# Side-chain substitutions in a minibinder against an SCP2 domain protein

The surface covered by the binder, on an SCP2 domain-containing protein from Sulfurihydrogenibium, was largely hydrophobic. It was built from several helices and the strands beside them, with polar and charged residues scattered along it. The binder was an 84-residue miniprotein of three helices. All structures and effects on binding described here came from computation rather than experiment.

Target sequence: MNQELHEIKSLIERINQEHISYLEGLNSKVLLEIHLKDGSSVFVEISKHGLKTVKPDLKKTIQNQVILSFKDLKKLIDNPSNILRFLTTGRVKVKGNIREIFEILENL

Starting binder sequence: MDEIDKYWERLEKILEKLDNLDPNDSEELEEILDGLKPILRELIKARREAEERGDEEKAEMVQEIIFIIIIVRILMILRPPVNN

A model of the two together, with the target as the first chain:
Amino acid sequence: MNQELHEIKSLIERINQEHISYLEGLNSKVLLEIHLKDGSSVFVEISKHGLKTVKPDLKKTIQNQVILSFKDLKKLIDNPSNILRFLTTGRVKVKGNIREIFEILENL
Amino acid sequence: MDEIDKYWERLEKILEKLDNLDPNDSEELEEILDGLKPILRELIKARREAEERGDEEKAEMVQEIIFIIIIVRILMILRPPVNN
């Protein structure tokens, strides 16, 4: 098993066990596309029910997507202020209707 | 100082707090994330007001800040605390 894939699956399990309450405000799904250093990609669905790995064909049905490498994901988790630079330099790509993403947080 | 610049300054302060957050302090993380809610509410109102008066340039600038806040909240959901 790829070491990065193992790390991602462990992260998903921890969030589902310990932090699922943070997802209760989501009204839509977000697809996280994570590029691994071996050239493969992992697709993670984020919803109010939790995180799960999914097949790539869900890119057709989930409009709101965040695309980045696992290396950059770890950097953003450690130092979130990098998000501004990563968006402007194209290290993080976002697809979708921004009003739909806004609706995810509107119940706050 | 422009209203937009004030929102950027508030966002930058929150990002700085997240960068300096003790990874074992889950209460502070929750407090910081809760602090994003009033900023988001203000931005939603500002965007709506700009749209109502036809100020599309300001509405887009405000929407950009809202977008970054949403991304930051998603990223912080992925950040597990380290507990010992």

Each variant was made from, and compared with, the best design up to that point, called the baseline. All substitutions were in the binder.

## 1. Leu18Val/Gln63Phe/Leu78Pro

In the starting binder, Leu18 of the first helix touched target Pro80, while Gln63 and Leu78 of the third touched target Ile98 and Ile15, respectively. Leu18Val/Gln63Phe/Leu78Pro was predicted to be strongly affinity-reducing. The variant could not be placed reliably on the target. Proline lacks the backbone NH that a helix needs, making Leu78Pro a plausible cause, although its effect was not isolated.

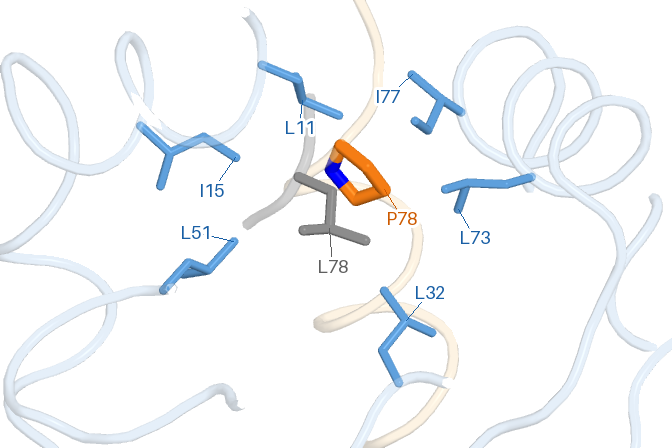
Leu78Pro near target Leu11, Ile15, Leu73 and Ile77, with the variant laid onto the earlier pose (in close-ups, old side chains are gray, new ones orange and target residues blue). Dashes in these pictures mark polar contacts in a single prediction; the text follows the consensus of the predictions, so the two can differ.

## 2. Leu15Asp/Ile71Val

Binder Leu15, in the first helix, lay against target Pro80, Ser81, Ile83 and Leu84, and binder Ile71, in the third, met target Ile83, Leu87 and Val94. With Leu15Asp/Ile71Val, the binder was expected to bind far less avidly. No dependable model of the complex emerged. Burying a carboxylate in a mostly nonpolar patch probably cost more than shortening isoleucine by one carbon.

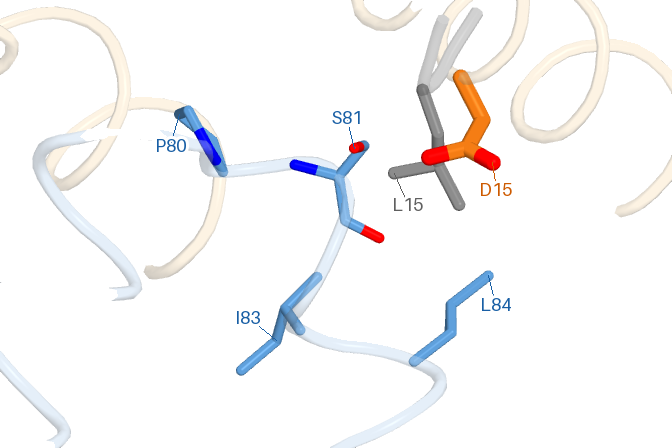
Leu15Asp beside target Pro80, Ser81, Ile83 and Leu84.

## 3. Asp19Leu/Ile44Leu

Asp19 of the binder's first helix touched target Asn79 and hydrogen-bonded to the side chain and backbone of target Ser81. Ile44, in its second helix, rested on target Phe102. Introduced together, Asp19Leu/Ile44Leu compromised the predicted affinity. The binding position became uncertain. A leucine side chain cannot reproduce aspartate's hydrogen bonds, which may explain the loss, though the other substitution could have contributed.

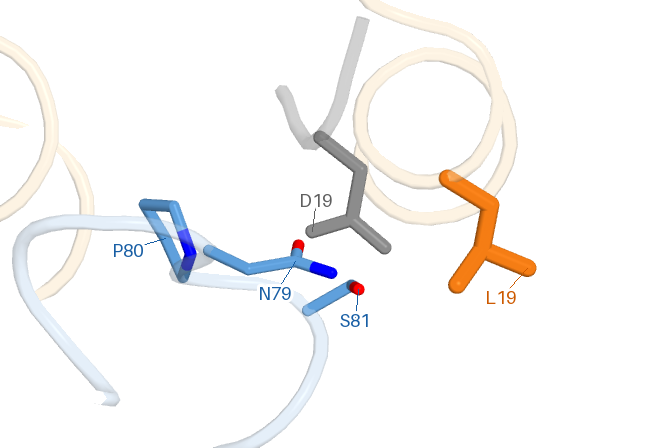
Asp19Leu beside target Asn79, Pro80 and Ser81.

## 4. Leu78Glu

Binder Leu78, near the end of the third helix, contacted target Ile15. The computation marked Leu78Glu as strongly affinity-reducing. This variant also lacked a trustworthy placement. Since glutamate is well suited to helices, the likelier problem was its charge, brought into a pocket lined by target leucines and isoleucines.

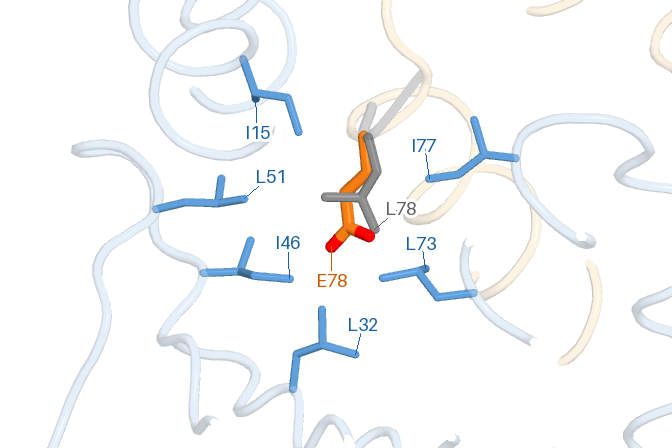
Leu78Glu among target Ile15, Leu32, Ile46, Leu51, Leu73 and Ile77.

## 5. Leu18Phe/Ile44Thr

Binder Leu18 and Ile44 made nonpolar contacts with target Pro80 and Phe102, respectively. With Leu18Phe/Ile44Thr, the binder was predicted to hold the target less avidly. Its orientation was too uncertain for contacts to be assigned. Phenylalanine may have crowded the proline, or threonine may have covered the target's aromatic ring too poorly.

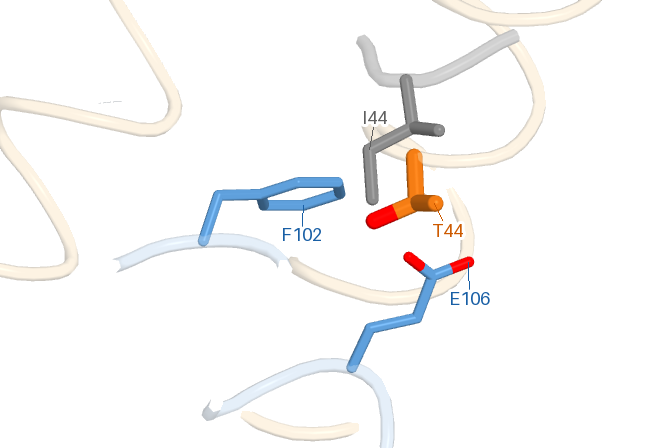
Ile44Thr beside target Phe102 and Glu106.

## 6. Leu75Val/Pro81Ala

In the binder's third helix, Leu75 met target Leu76 and Ile83, and Pro81 touched target His19. Leu75Val/Pro81Ala improved the predicted affinity, and this variant became the baseline.

Binder Val75 contacted target Leu76 and Ile77. Binder Ala81 lay against target Arg14 and Ile15, with a backbone hydrogen bond to the arginine. Nearby, binder Leu78 gained contact with target Leu73, and binder Pro80 with target Tyr22. Removing a rigid proline may have let the end of the helix settle against the target.

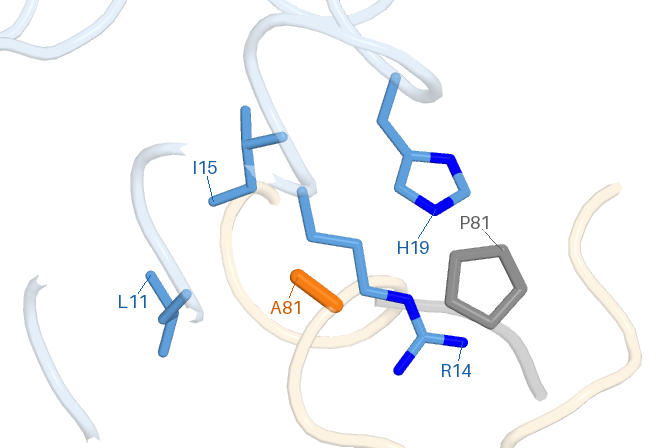
Pro81Ala near target Leu11, Arg14, Ile15 and His19, with the old binder laid onto the new pose.

## 7. Ile44Arg

Binder Ile44 still rested on target Phe102. Ile44Arg was predicted to be affinity-reducing, and the baseline was kept.

The arginine retained that contact and formed a salt bridge with target Glu106. However, binder Leu40 lost its contact with target Leu105, and binder Ile68 with target Leu87. In this background, disturbed packing may have outweighed the new charge pair.

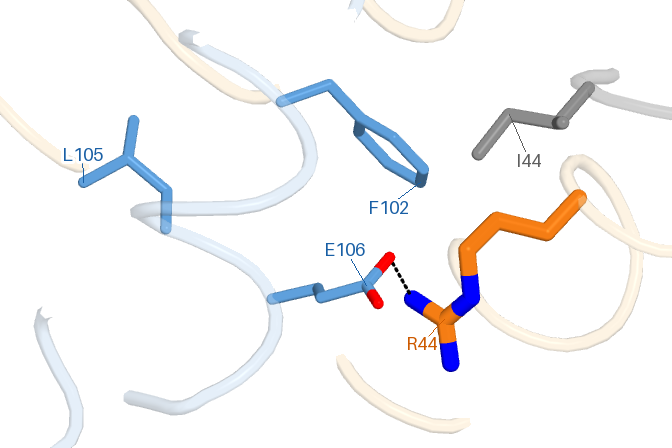
Ile44Arg beside target Phe102, Leu105 and Glu106.

## 8. Val75Leu

Binder Val75 sat against target Leu76 and Ile77. With Val75Leu, which restored the original residue, the binder was expected to bind about as before, so valine stayed.

The leucine kept contact with target Leu76 but not Ile77. Either aliphatic residue appeared acceptable, which pointed to Pro81Ala as the main source of the predicted gain in variant 6.

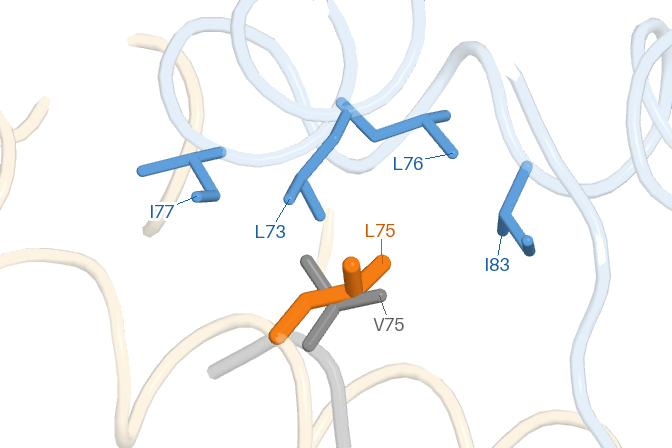
Val75Leu near target Leu73, Leu76, Ile77 and Ile83.

## 9. Arg47Tyr/Ile68Thr/Ile77Leu

Arg47, in the binder's second helix, only grazed target Ile98. In the third helix, Ile68 contacted target Ile83, Leu84 and Leu87, and Ile77 contacted target Leu23. Arg47Tyr/Ile68Thr/Ile77Leu gave a better computed affinity, and all three substitutions were carried forward.

Binder Tyr47 covered target Ile98 and Phe102, Thr68 retained target Ile83 and Leu87, and Leu77 reached target Tyr22 as well as Leu23. The tyrosine offered a broad face to a nonpolar patch and removed a positive charge that had started out near target Arg99. Both effects could have helped, but no substitution could be credited alone.

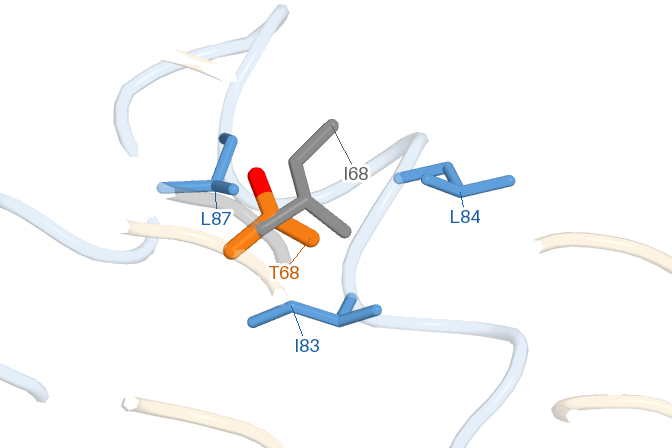
Ile68Thr beside target Ile83, Leu84 and Leu87.

## 10. Asp19Lys

Binder Asp19 still touched target Asn79 and hydrogen-bonded to target Ser81. Asp19Lys was classed as strongly affinity-reducing in the prediction.

The lysine touched only the asparagine, and the hydrogen bonds to the serine disappeared. Taken with the earlier leucine variant, this suggested a need for a short hydrogen-bond acceptor, which neither replacement supplied.

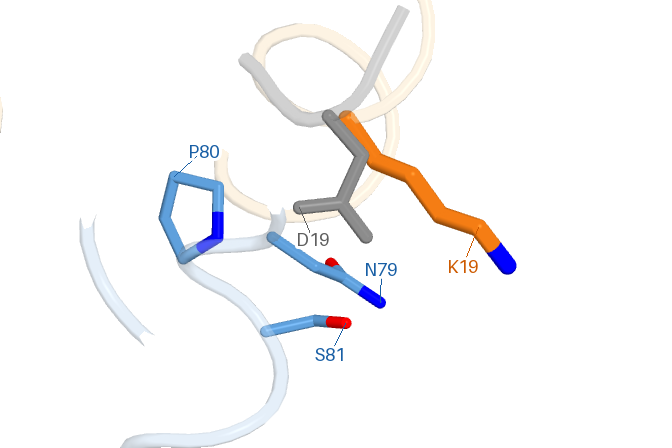
Asp19Lys beside target Asn79, Pro80 and Ser81.

## 11. Ile44Arg

In the baseline from variant 9, binder Ile44 contacted target Phe102 and Leu105. With Ile44Arg, the binder was now predicted to bind far more avidly, and the substitution was adopted.

The arginine again lay on target Phe102 and paired with target Glu106. This time binder Glu51 also formed a salt bridge with target Arg99, and binder Ile66 gained target Ile98 and Ile101, although binder Lys37 lost its hold on target Leu108. The reversal from variant 7 therefore depended on the intervening substitutions. One possibility was that replacing binder Arg47, a helical turn away, had removed a repulsive neighbour.

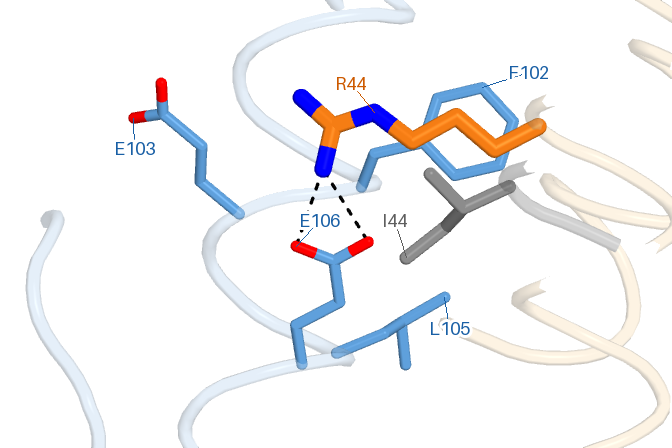
Ile44Arg beside target Phe102, Glu103, Leu105 and Glu106.

## 12. Leu18Lys/Arg79Ser

Binder Leu18 touched target Pro80, while Arg79, in the binder's third helix, lay against target Ile77 and hydrogen-bonded to its backbone. Leu18Lys/Arg79Ser severely compromised the modelled affinity. No reliable binding geometry was found. Lysine brought charge to a nonpolar contact, and serine lacked arginine's reach, so either could have been responsible.

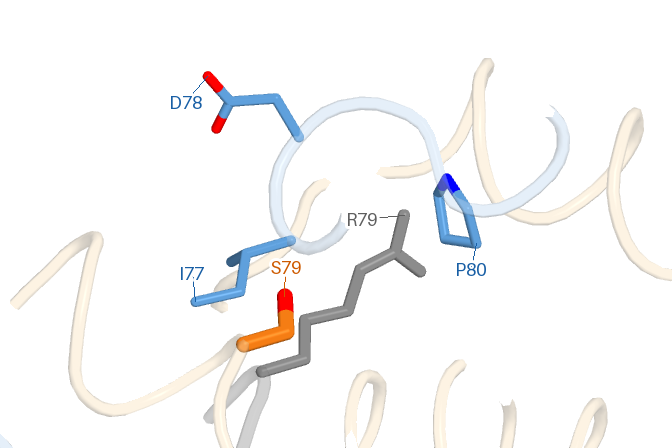
Arg79Ser near target Ile77, Asp78 and Pro80.

## 13. Arg44Gln/Arg79Ser

Binder Arg44 covered target Phe102 and paired with target Glu106, while binder Arg79 held target Ile77. Arg44Gln/Arg79Ser was computed to be strongly affinity-reducing.

The glutamine stayed on target Phe102 but offered target Glu106 only a neutral hydrogen bond, and the serine scarcely reached target Ile77. The salt bridge from binder Glu51 to target Arg99 also vanished. Weaker charge pairing was a plausible cause, but Arg79Ser, shared with the previous variant, was equally suspect.

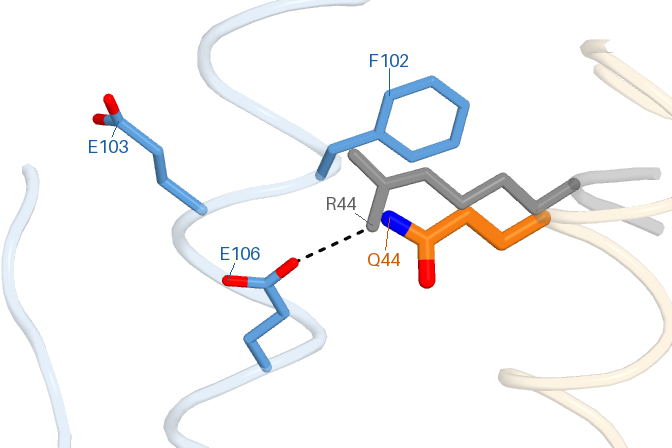
Arg44Gln beside target Phe102, Glu103 and Glu106.

## 14. Leu40Ser/Val75Ile

Leu40 of the binder's second helix touched target Leu105, and binder Val75 touched target Leu76 and Ile77. With Leu40Ser/Val75Ile, less avid binding was predicted.

Both new residues kept these partners, but contacts elsewhere with target Ile83, Val92 and Ile101 were lost. Serine probably shielded the target leucine less well, although a poor fit of the isoleucine could not be excluded.

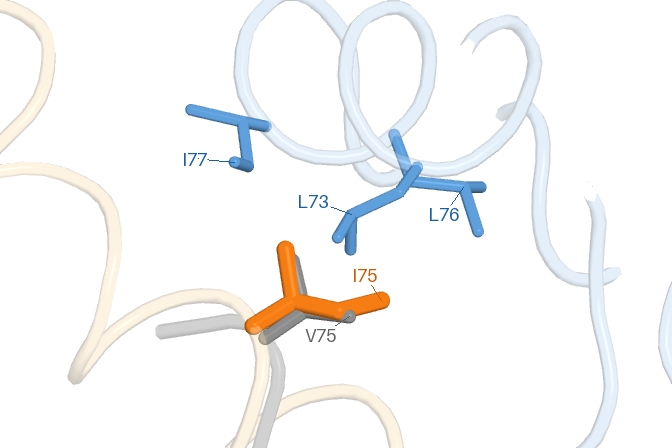
Val75Ile beside target Leu73, Leu76 and Ile77.

## 15. Ile66Val/Ile71Val/Val75Leu

Along the binder's third helix, Ile66 met target Ile98, Ile101 and Phe102; Ile71 met target Val66, Ile83, Leu87, Val92 and Val94; and Val75 met target Leu76 and Ile77. Ile66Val/Ile71Val/Val75Leu improved the predicted affinity and became the baseline.

Binder Val66 retained target Ile98 and Phe102, binder Val71 retained target Val66, Ile83 and Val92, and binder Leu75 contacted target Leu73 and Leu76. Contacts were mostly lost, including the hydrogen bond from binder Arg79, so they did not explain the gain. The smaller residues may have eased crowding. The tolerance of Ile71Val here also implicated Leu15Asp in variant 2.

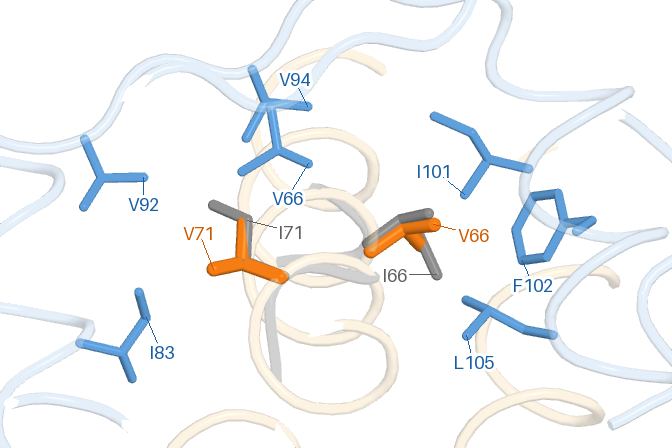
Ile71Val and Ile66Val near target Val66, Ile83, Val92, Val94, Ile101 and Phe102.

## 16. Asn84Ser

Asn84, in the binder's C-terminal tail, only brushed target Ile77 and Asp78. Asn84Ser was predicted to be essentially affinity-neutral and was not retained.

The serine hydrogen-bonded to target Arg14. Such a bond at a presumably mobile chain end, in competition with water, may have been worth little.

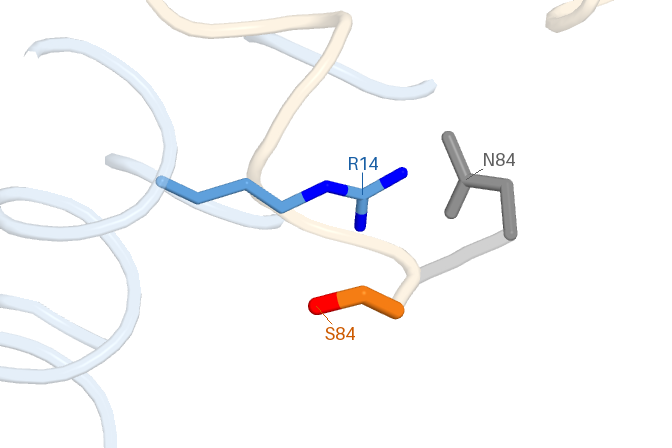
Asn84Ser beside target Arg14, with the old binder laid onto the new pose.

## 17. Leu33His/Leu78Phe/Pro80Val

Leu33, in the binder's second helix, had no consistent target partner. Binder Leu78 now only skimmed the pocket around target Ile15, and binder Pro80 contacted target His19 and Tyr22. With Leu33His/Leu78Phe/Pro80Val, the binder was expected to bind less avidly, and the baseline stood.

Binder His33 reached target Tyr22, Phe78 filled the pocket against target Leu11, Ile15, Leu32, Leu51 and Ile77, and Val80 kept only target His19. Meanwhile, binder Val71 lost target Val92, and binder Leu75 lost target Leu73. The bulky ring may have displaced the helix, though the three substitutions were not separated.

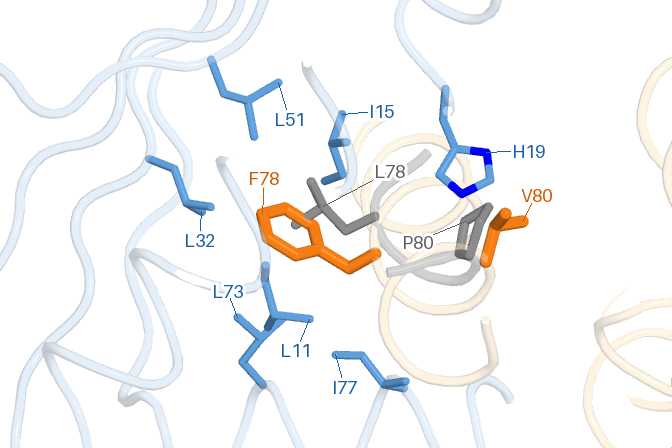
Leu78Phe and Pro80Val near target Leu11, Ile15, His19, Leu32, Leu51 and Ile77.

## The best design and the target's preferences

Variant 15 was the best design overall, with a confidently modelled interface and a predicted affinity far above that of the starting binder. It carried Ile44Arg/Arg47Tyr/Ile66Val/Ile68Thr/Ile71Val/Ile77Leu/Pro81Ala, position 75 having returned to leucine.

Final binder sequence: MDEIDKYWERLEKILEKLDNLDPNDSEELEEILDGLKPILRELRKAYREAEERGDEEKAEMVQEIVFTIIVVRILMLLRPAVNN

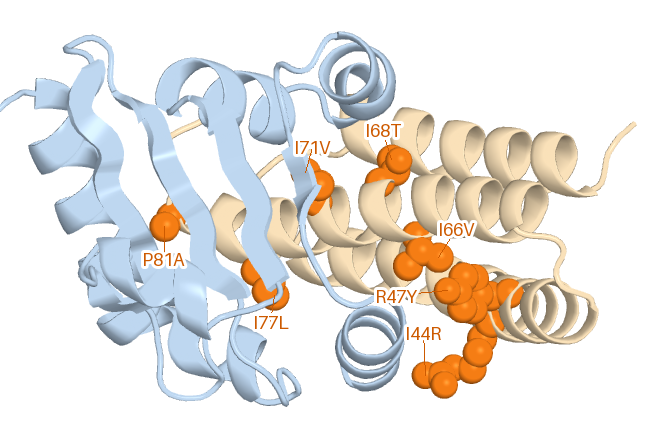
The final complex, with the target pale blue, the binder pale orange and side chains that differ from the start as orange spheres.

The predictions favored a largely nonpolar third helix, with modest aliphatic residues at binder positions 66, 71 and 75. Binder Phe67 and Ile70, never varied, packed against target Ile101. On the flanking helices, the preferred designs kept leucines at binder positions 15 and 18 against target Pro80, and at 40 against target Leu105, with Tyr47 covering target Ile98 and Phe102.

The favored polar contacts were specific. Binder Asp19 supplied a short acceptor for target Ser81, and binder Arg44 paired with target Glu103 and Glu106, although that arginine helped only after the substitutions of variant 9. Binder Glu51 complemented target Arg99, while a small Ala81 accompanied a backbone hydrogen bond to target Arg14.

The predictions argued against charge at binder positions 15 and 78 and against replacing binder Asp19. Less certainly, since these changes came only in combinations, they disfavored proline or phenylalanine at binder position 78, replacement of Leu18, and serine at 40 or 79. Overall, they favored well-fitted nonpolar side chains with matched polar partners, and added bulk or an extra hydrogen bond did not suffice.